# Designing a minibinder for a bacterial SH3b domain-containing protein

The target is an SH3b domain-containing protein from a candidate division KSB1 bacterium.

Target sequence: MRRLSWLVVASLCACAPAGKNHPPHIPPPKDRTPPAKAAISEDYTKLLLGSAVLLEAEKDGFLSVLDVKYSPSGNYFLAIACGYECNDNIGFLFKSDGSAKQKITARWDFILQSRVEWSADGKYLYYYRINSTGADPPADAPPSGWVQVAAQSGAKSAATTRTLKTAANYSIFNVQPDDVLNVRAAAGATAAIVGTLSPTAKGIRVTGSGIAQGGNTWVPIRYQNLSGWVNQNYLCEE

Starting binder: SIEEIIKIYKEILKGLIKKYEEVEKEFKKIKDPFSPERFALYVQLDRLDNQITYYERMIEYKEKKLKKLQ

Predicted complex (target, then binder):
């Protein structure tokens, strides 16, 4: 298998309902021109919005534009490009009209392409930061882990403020070898354990808002007949 | 020349695909989805996938350009 994450993305796109049962639709009241969508140039070195050039390889410090990921409402998008030797993913955040361009990645702050999520309200972008190539990171490198980015400002914060979706299915991510994810009676690492999740568990549902406790955010979940609280850092959207 | 560049890129791509297959084989040997070693291999595969995609796209683009010059 050449691409570990592409099947998940393709599955999400392929799961769109068939158009046969869509209700009759009234077109927008005034259609001058459909809103332009950001497009990758034929040589993959530019990001275009209509006639405008939003990103350009030499000017913006990358080799190729890899992907564009729109927020749920379409008000923002993330452009992902690869840098030196196409090893490391860098990110540029835009409003949908191409304005407010911001490079959200930095030195030792790269995007794991298969771990990018938009919050349900489109106000936040989440990505899993990689800060090394598997060697020990430099002492001044930002830590690997989930990063929250405010869509409007590009401000970054730790993923303890990451908001998971109640409409999404979650799988377990980054749990230590031969361990399980403990499910607890309340938010917090000292709360009583009410069950465990297998590393292979899929279709985990988030049932409410997260609670910050002990430097982490805990979310209520349901999995089969099990309900309780887990550290959301170990959940990734399917 | 465009032909020479395409040839170089094809050789690079061949090496990357071979390396991807080698890393993928090691990744599949580790059954524990929570192994730090397995996660490190997953990151390597993600990066190799980027590189393979880049060279495939560049070869395709340059082959189209060469065909237009004929």
């Amino acid at each position: 298998m050449r691409r570990l994450s592409w099947l998940v993305v393709a599955s999400l796109c392929a799961c769109a309902p068939a158009g046969k049962n869509h209700p009759p639709h009234i077109p927008p009241p005034k259609d001058r021109t459909p809103p332009a969508k950001a497009a990758i140039s034929e040589d993959y070195t530019k990001l275009l919005l209509g006639s405008a050039v939003l990103l350009e390889a030499e000017k913006d410090g990358f080799l190729s534009v890899l992907d564009v990921k729109y927020s749920p409402s379409g008000n923002y998008f993330l452009a992902i490009a690869c840098g030196y030797e196409c090893n490391d993913n860098i990110g540029f955040l835009f409003k949908s009209d191409g304005s407010a361009k911001q490079k959200i990645t930095a030195r030792w702050d790269f995007i794991l392409q298969s771990r990018v999520e938009w919050s349900a309200d489109g106000k936040y972008l989440y990505y899993y930061r990689i800060n090394s190539t598997g060697a020990d990171p430099p002492a001044d490198a930002p830590p690997s882990g989930w990063v929250q980015v405010a869509a409007q400002s590009g401000a970054k914060s730790a993923a303890t403020t990451r908001t998971l979706k109640t409409a999404a299915n979650y799988s377990i991510f980054n749990v230590q070898p031969d361990d399980v994810l403990n499910v607890r009676a309340a938010a917090g690492a000292t709360a009583a354990i009410v069950g465990t999740l297998s590393p292979t568990a899929k279709g985990i549902r988030v049932t409410g808002s997260g609670i910050a406790q002990g430097g982490n955010t805990w979310v209520p979940i349901r999995y089969q007949n099990l309900s309780g609280w887990v550290n959301q850092n170990y959940l990734c959207e399917e | 020349s465009i032909e020479e560049i395409i040839k170089i890129y094809k050789e690079i791509l061949k090496g990357l695909i071979k390396k991807y297959e080698e890393v993928e084989k090691e990744f599949k040997k580790i059954k524990d989805p929570f192994s730090p070693e397995r996660f490190a291999l997953y990151v390597q595969l993600d990066r190799l996938d980027n590189q393979i995609t880049y060279y495939e796209r560049m070869i395709e683009y340059k082959e189209k350009k060469l065909k237009k010059l004929q």

Every structure and every effect on binding described here is a computed prediction, with nothing measured.

## The binder's loop and second helix

Trial 1. What happens when binder Phe34 goes to Tyr and Tyr54 to Gln?

Result: Predicted binding is weaker than for the starting design, which remains the template, the design each trial builds on. In the template, loop residue Phe34 rests against target Val175 and Gln176, while Tyr54, on the second helix, covers target Leu63, Ser64 and Cys86. The variant cannot be placed reliably, so lost aromatic packing at 54 is only a possible cause.

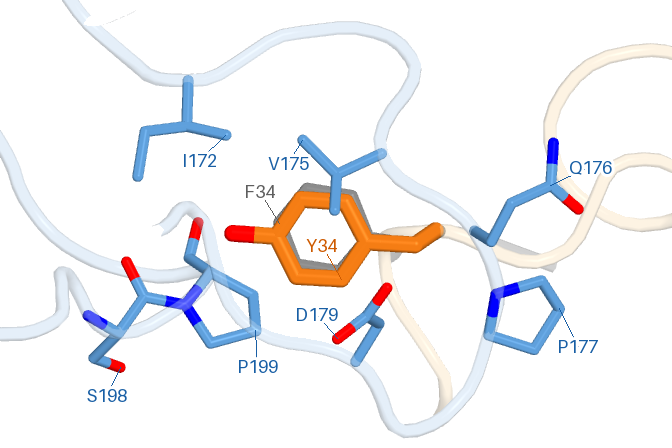
Phe34 to Tyr, overlaid on the template's pose near target Val175 and Gln176, with the old side chain gray, the new orange and target residues blue. The close-ups each come from a single predicted structure, whose polar contacts are dashed; some don't hold up in repeat predictions, and the text doesn't count them.

Trial 2. What about Asp32 to Ile with Tyr54 to Arg?

Result: This variant scores below the template. Asp32 originally touches target Pro177, but the new contacts are uncertain. Both trials replacing Tyr54 lose ground, suggesting that its ring suits that patch better than a flexible polar chain.

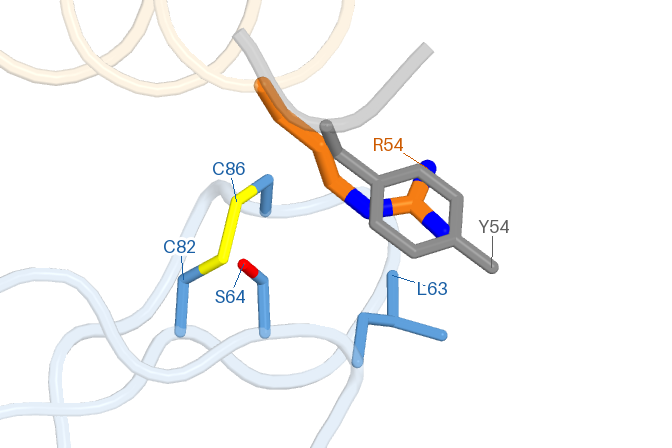
Tyr54 to Arg beside target Leu63, Ser64 and Cys86.

Trial 3. How does the second helix respond to Tyr42 to Gln and Asp46 to Leu?

Result: The pair is predicted to destabilize the complex greatly. Both original residues lie against target Leu112, and Tyr42 hydrogen bonds to target Ser114. No dependable pose emerges, perhaps because a ring and a polar group leave the same patch together.

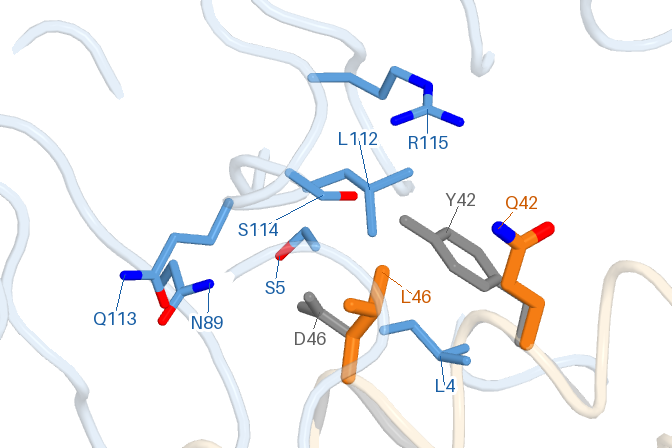
Tyr42 to Gln and Asp46 to Leu, overlaid on the template's pose near target Leu112 and Ser114.

Trial 4. What follows from Asn50 to Leu and Thr53 to Ser?

Result: This is a far poorer predicted binder. In the template, Asn50 hydrogen bonds to target Asn89, and Thr53 to target Arg3. Leucine's side chain cannot form such a bond, which may matter, although the variant's placement is unresolved.

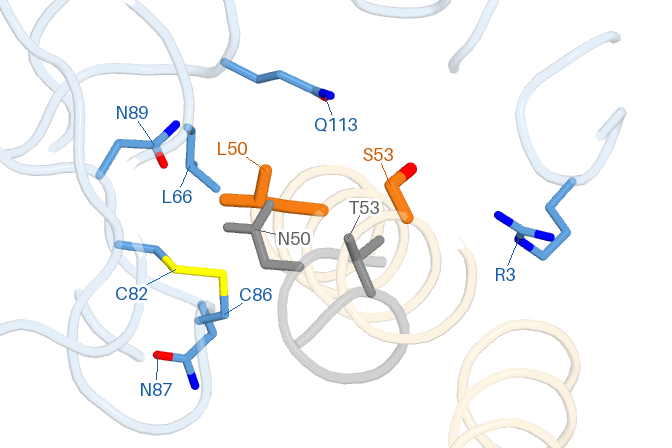
Asn50 to Leu and Thr53 to Ser near target Arg3, Cys86 and Asn89.

Trial 5. Farther along the helix, what do Arg57 to Gly and Glu60 to Tyr do?

Result: They are computed to be strongly unfavorable. Glu60 has no consistent partner, but Arg57 lies along target Tyr44 and hydrogen bonds to the backbone of target Val65 and Leu66. Glycine removes that side chain and may loosen the helix, though there is no trustworthy pose to check.

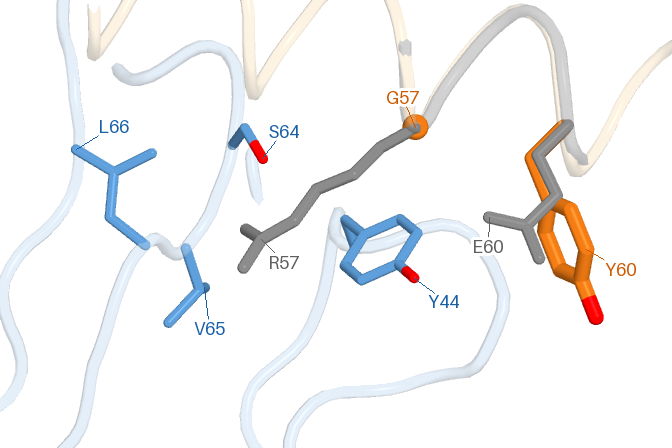
Arg57 to Gly and Glu60 to Tyr, overlaid on the template's pose near target Tyr44, Val65 and Leu66.

Trial 6. How do Pro33 to Tyr and Glu60 to Asp fare?

Result: Predicted binding is stronger, and both substitutions enter the template. Pro33 has no lasting contact, whereas Tyr33 nestles among target Val175, Asp179, Val180, Leu181 and Tyr234, hydrogen bonding to Asp179 and the Val180 backbone. Binder Asp46 also gains hydrogen bonds to target Ser114 and the Gln113 backbone. Position 60 stays unengaged, so tyrosine's ring and hydroxyl offer a plausible explanation, though neither substitution is tested alone.

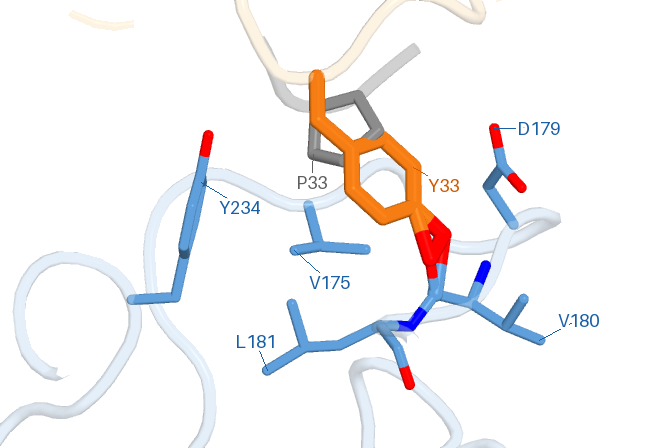
Pro33 to Tyr among target Val175, Asp179 and Tyr234, with the old binder overlaid on the new pose.

Trial 7. With Tyr33 in place, what comes of Phe34 to Asp and Tyr42 to Phe?

Result: The variant scores far above the template and replaces it. Where Phe34 leans on target Tyr234, Asp34 forms a salt bridge with target Arg184 and touches target Ala189 and Trp218. Phe42 gives up tyrosine's hydrogen bond to target Ser114 but fits against target Leu7, Leu112, Ser114 and Arg115.

The binder also shifts, bringing Glu24, Phe27 and Lys28 of its first helix onto target Trp6, while its Gln51 leaves target Cys86. Charge pairing, nonpolar packing and the new pose may all contribute.

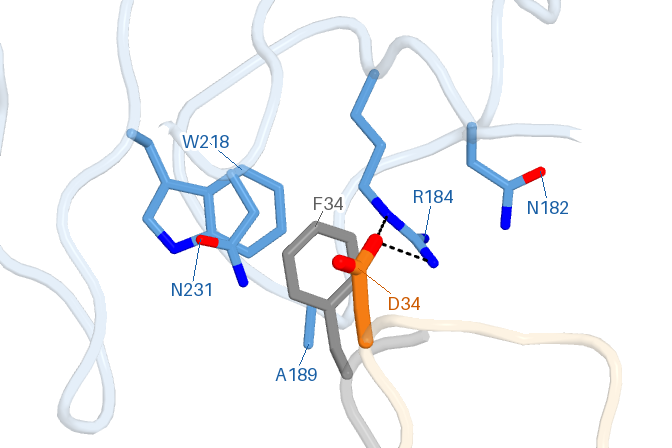
Phe34 to Asp near target Arg184, Ala189 and Trp218, with the old binder overlaid on the new pose.

Trial 8. What if Asp34 goes to Arg and Arg38 to Met?

Result: Predicted binding is much weaker. Arg34 finds no stable partner, and the bridge to target Arg184 disappears, as expected for like charges. Arg38 only grazes target Tyr234, while Met38 reaches target Ser11 and Pro177, but the binder moves and its first helix leaves target Trp6.

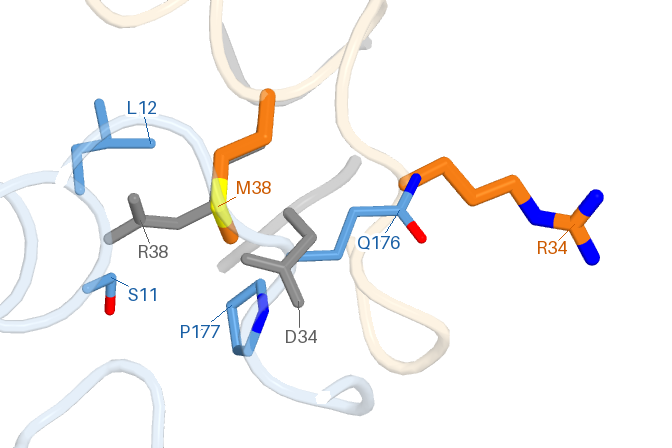
Asp34 to Arg and Arg38 to Met with target Ser11 and Pro177, the old binder overlaid on the new pose.

## The middle of the second helix

Trial 9. What is the effect of Arg47 to Leu with Gln51 to Tyr?

Result: The design scores far below the template. Arg47 forms a salt bridge with target Asp88 and hydrogen bonds to the target Ser132 backbone, whereas Leu47 merely rests on target Asn87 and Ile130. Tyr51 bonds to target Glu85, as Gln51 does through that residue's backbone. Binder Tyr20 and Glu24 also lose target Arg3 and Trp6. The added packing apparently cannot offset these losses.

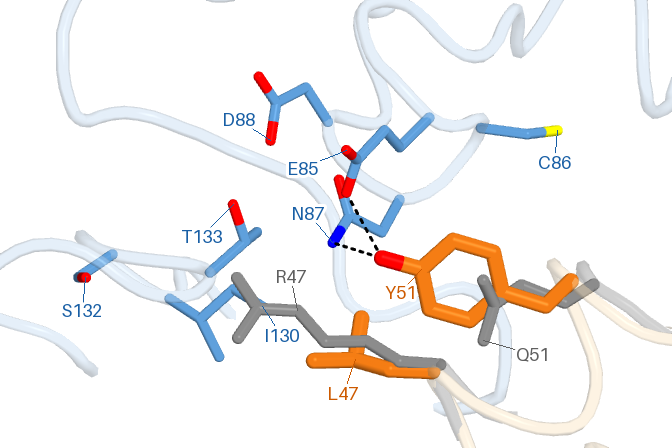
Arg47 to Leu and Gln51 to Tyr near target Glu85, Asp88 and Ile130.

Trial 10. And Phe39 to Tyr with Arg47 to Phe?

Result: The combination is computed to be highly unfavorable. Phe47 meets target Asn87, Ile130 and Thr133 but cannot reproduce arginine's polar bonds. Tyr39 keeps phenylalanine's contact with target Tyr128 and loses target Leu112. The pose changes too, again at the expense of first-helix contacts.

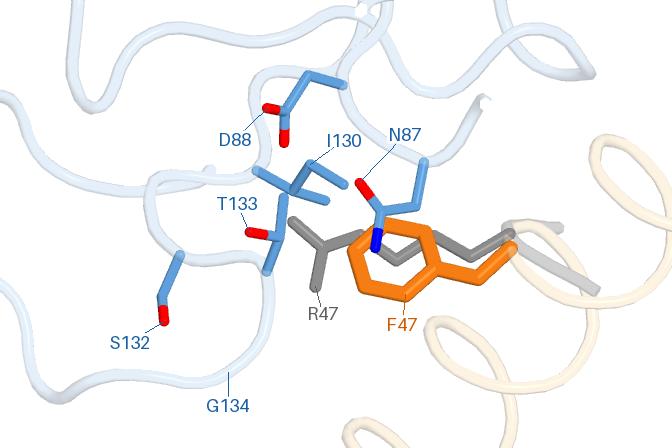
Arg47 to Phe among target Asn87, Asp88, Ile130 and Thr133.

Trial 11. Where do Phe42 to His and Arg47 to Lys lead?

Result: They give a poorer predicted binder. Lys47 preserves arginine's bonds to target Asp88 and Ser132, which may explain why the setback is smaller than with leucine or phenylalanine. The more polar His42 touches target Trp6 and bonds to target Ser114, but surrenders the packing against target Leu7, Leu112 and Arg115.

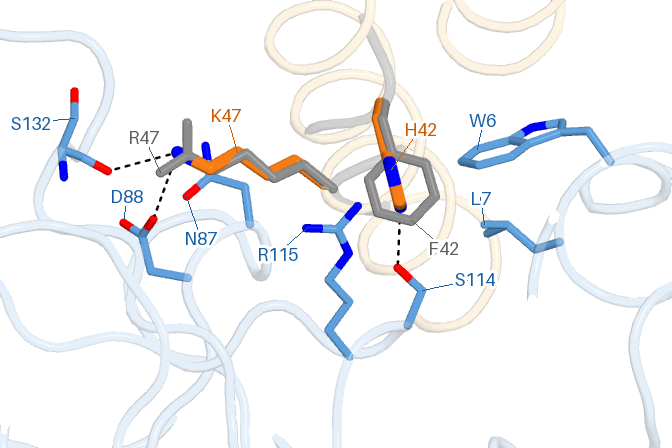
Phe42 to His and Arg47 to Lys with target Trp6, Asp88 and Ser114.

Trial 12. What happens with Asp46 to Gly and Gln51 to Asn?

Result: They are predicted to destabilize the complex substantially. Asp46 hydrogen bonds to the backbone of target Gln113 and Ser114 and to that serine's hydroxyl, while Gly46 just brushes target Leu7. Position 51 trades its bond to target Glu85 for one to target Asn87. Losing aspartate's network seems the likelier cost.

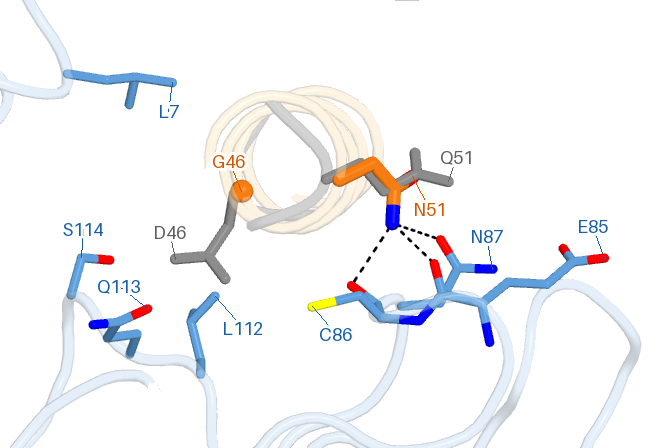
Asp46 to Gly and Gln51 to Asn near target Asn87, Gln113 and Ser114.

## The loop and its flanking helices

Trial 13. How do Tyr33 to Pro and Asp46 to Glu compare with the template?

Result: The variant scores below it. Glu46 retains aspartate's hydrogen bonds. Pro33 still holds target Tyr234 but lacks tyrosine's contacts with target Val175, Gln176 and Asp179, and binder Lys31 switches its salt bridge from target Asp179 to Asp178. This fits a useful role for Tyr33, although glutamate's extra length could also cost something.

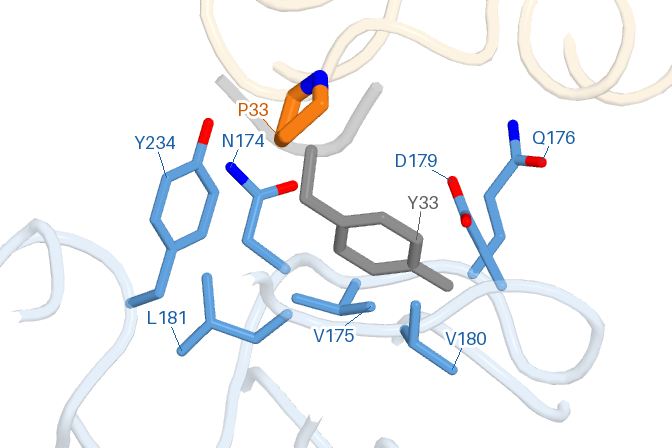
Tyr33 to Pro beside target Val175, Asp179 and Tyr234.

Trial 14. What of Glu24 to Ser and Leu45 to Trp, one on each helix?

Result: Predicted binding is weaker. The shorter Ser24 loses glutamate's contact with target Trp6, and binder Phe27 and Lys28 let go as well. Leu45 skims target Trp6 and Leu7, and Trp45 only skims target Gln176, so the added bulk seems to offer little in return.

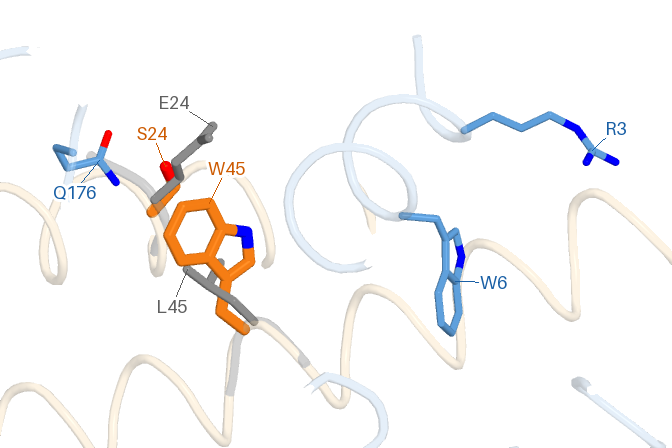
Glu24 to Ser and Leu45 to Trp with target Arg3, Trp6 and Gln176.

Trial 15. What do Asp32 to Glu and Asp46 to Leu bring?

Result: This is a much poorer predicted binder. Asp32 hydrogen bonds to target Asn182 and pairs with target Arg184, but Glu32 holds neither in the altered pose, despite its matching charge. Leu46 keeps contact with target Leu112 and forfeits aspartate's hydrogen bonds. Either loss could be responsible.

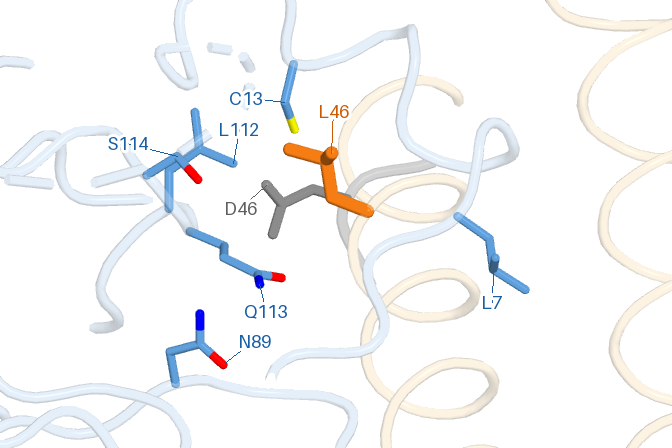
Asp46 to Leu near target Leu112, Gln113 and Ser114.

## What the target wants from a binder

The best design comes from trial 7 and scores far above the start. It carries Pro33 to Tyr, Phe34 to Asp, Tyr42 to Phe and Glu60 to Asp, and its interface is modelled with confidence.

Final binder: SIEEIIKIYKEILKGLIKKYEEVEKEFKKIKDYDSPERFALFVQLDRLDNQITYYERMIDYKEKKLKKLQ

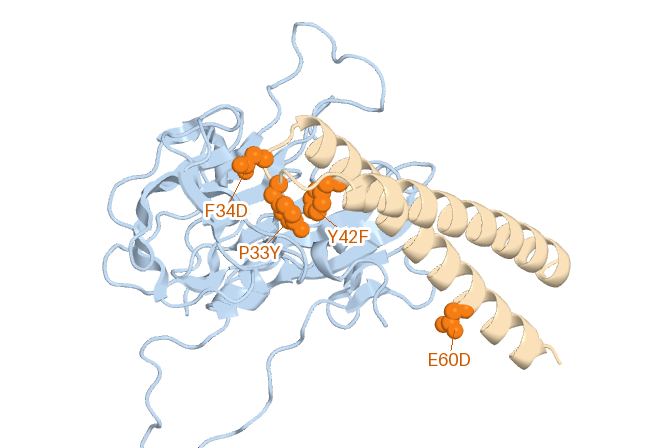
The final complex, with the target pale blue, the binder pale orange and side chains that differ from the start as orange spheres.

Because the substitutions come in pairs, each position's preference is an inference. In the binder's loop, the predictions favor Tyr33, whose ring and hydroxyl suit target Val175 and Asp179, flanked by short acidic side chains at 32 and 34 facing target Arg184. On the first helix, they favor keeping Glu24, Phe27 and Lys28 against target Trp6.

On the second helix, they favor a nonpolar ring at 42 beside target Leu7 and Leu112, aspartate at 46 for target Gln113 and Ser114, and a positive charge at 47 for target Asp88. Binder Asn50, Tyr54 and Arg57 also appear worth retaining. The predictions disfavor a positive charge at 34, glycine at helical contact positions, and hydrophobic replacements for the hydrogen-bonding side chains at 46, 47 and 50.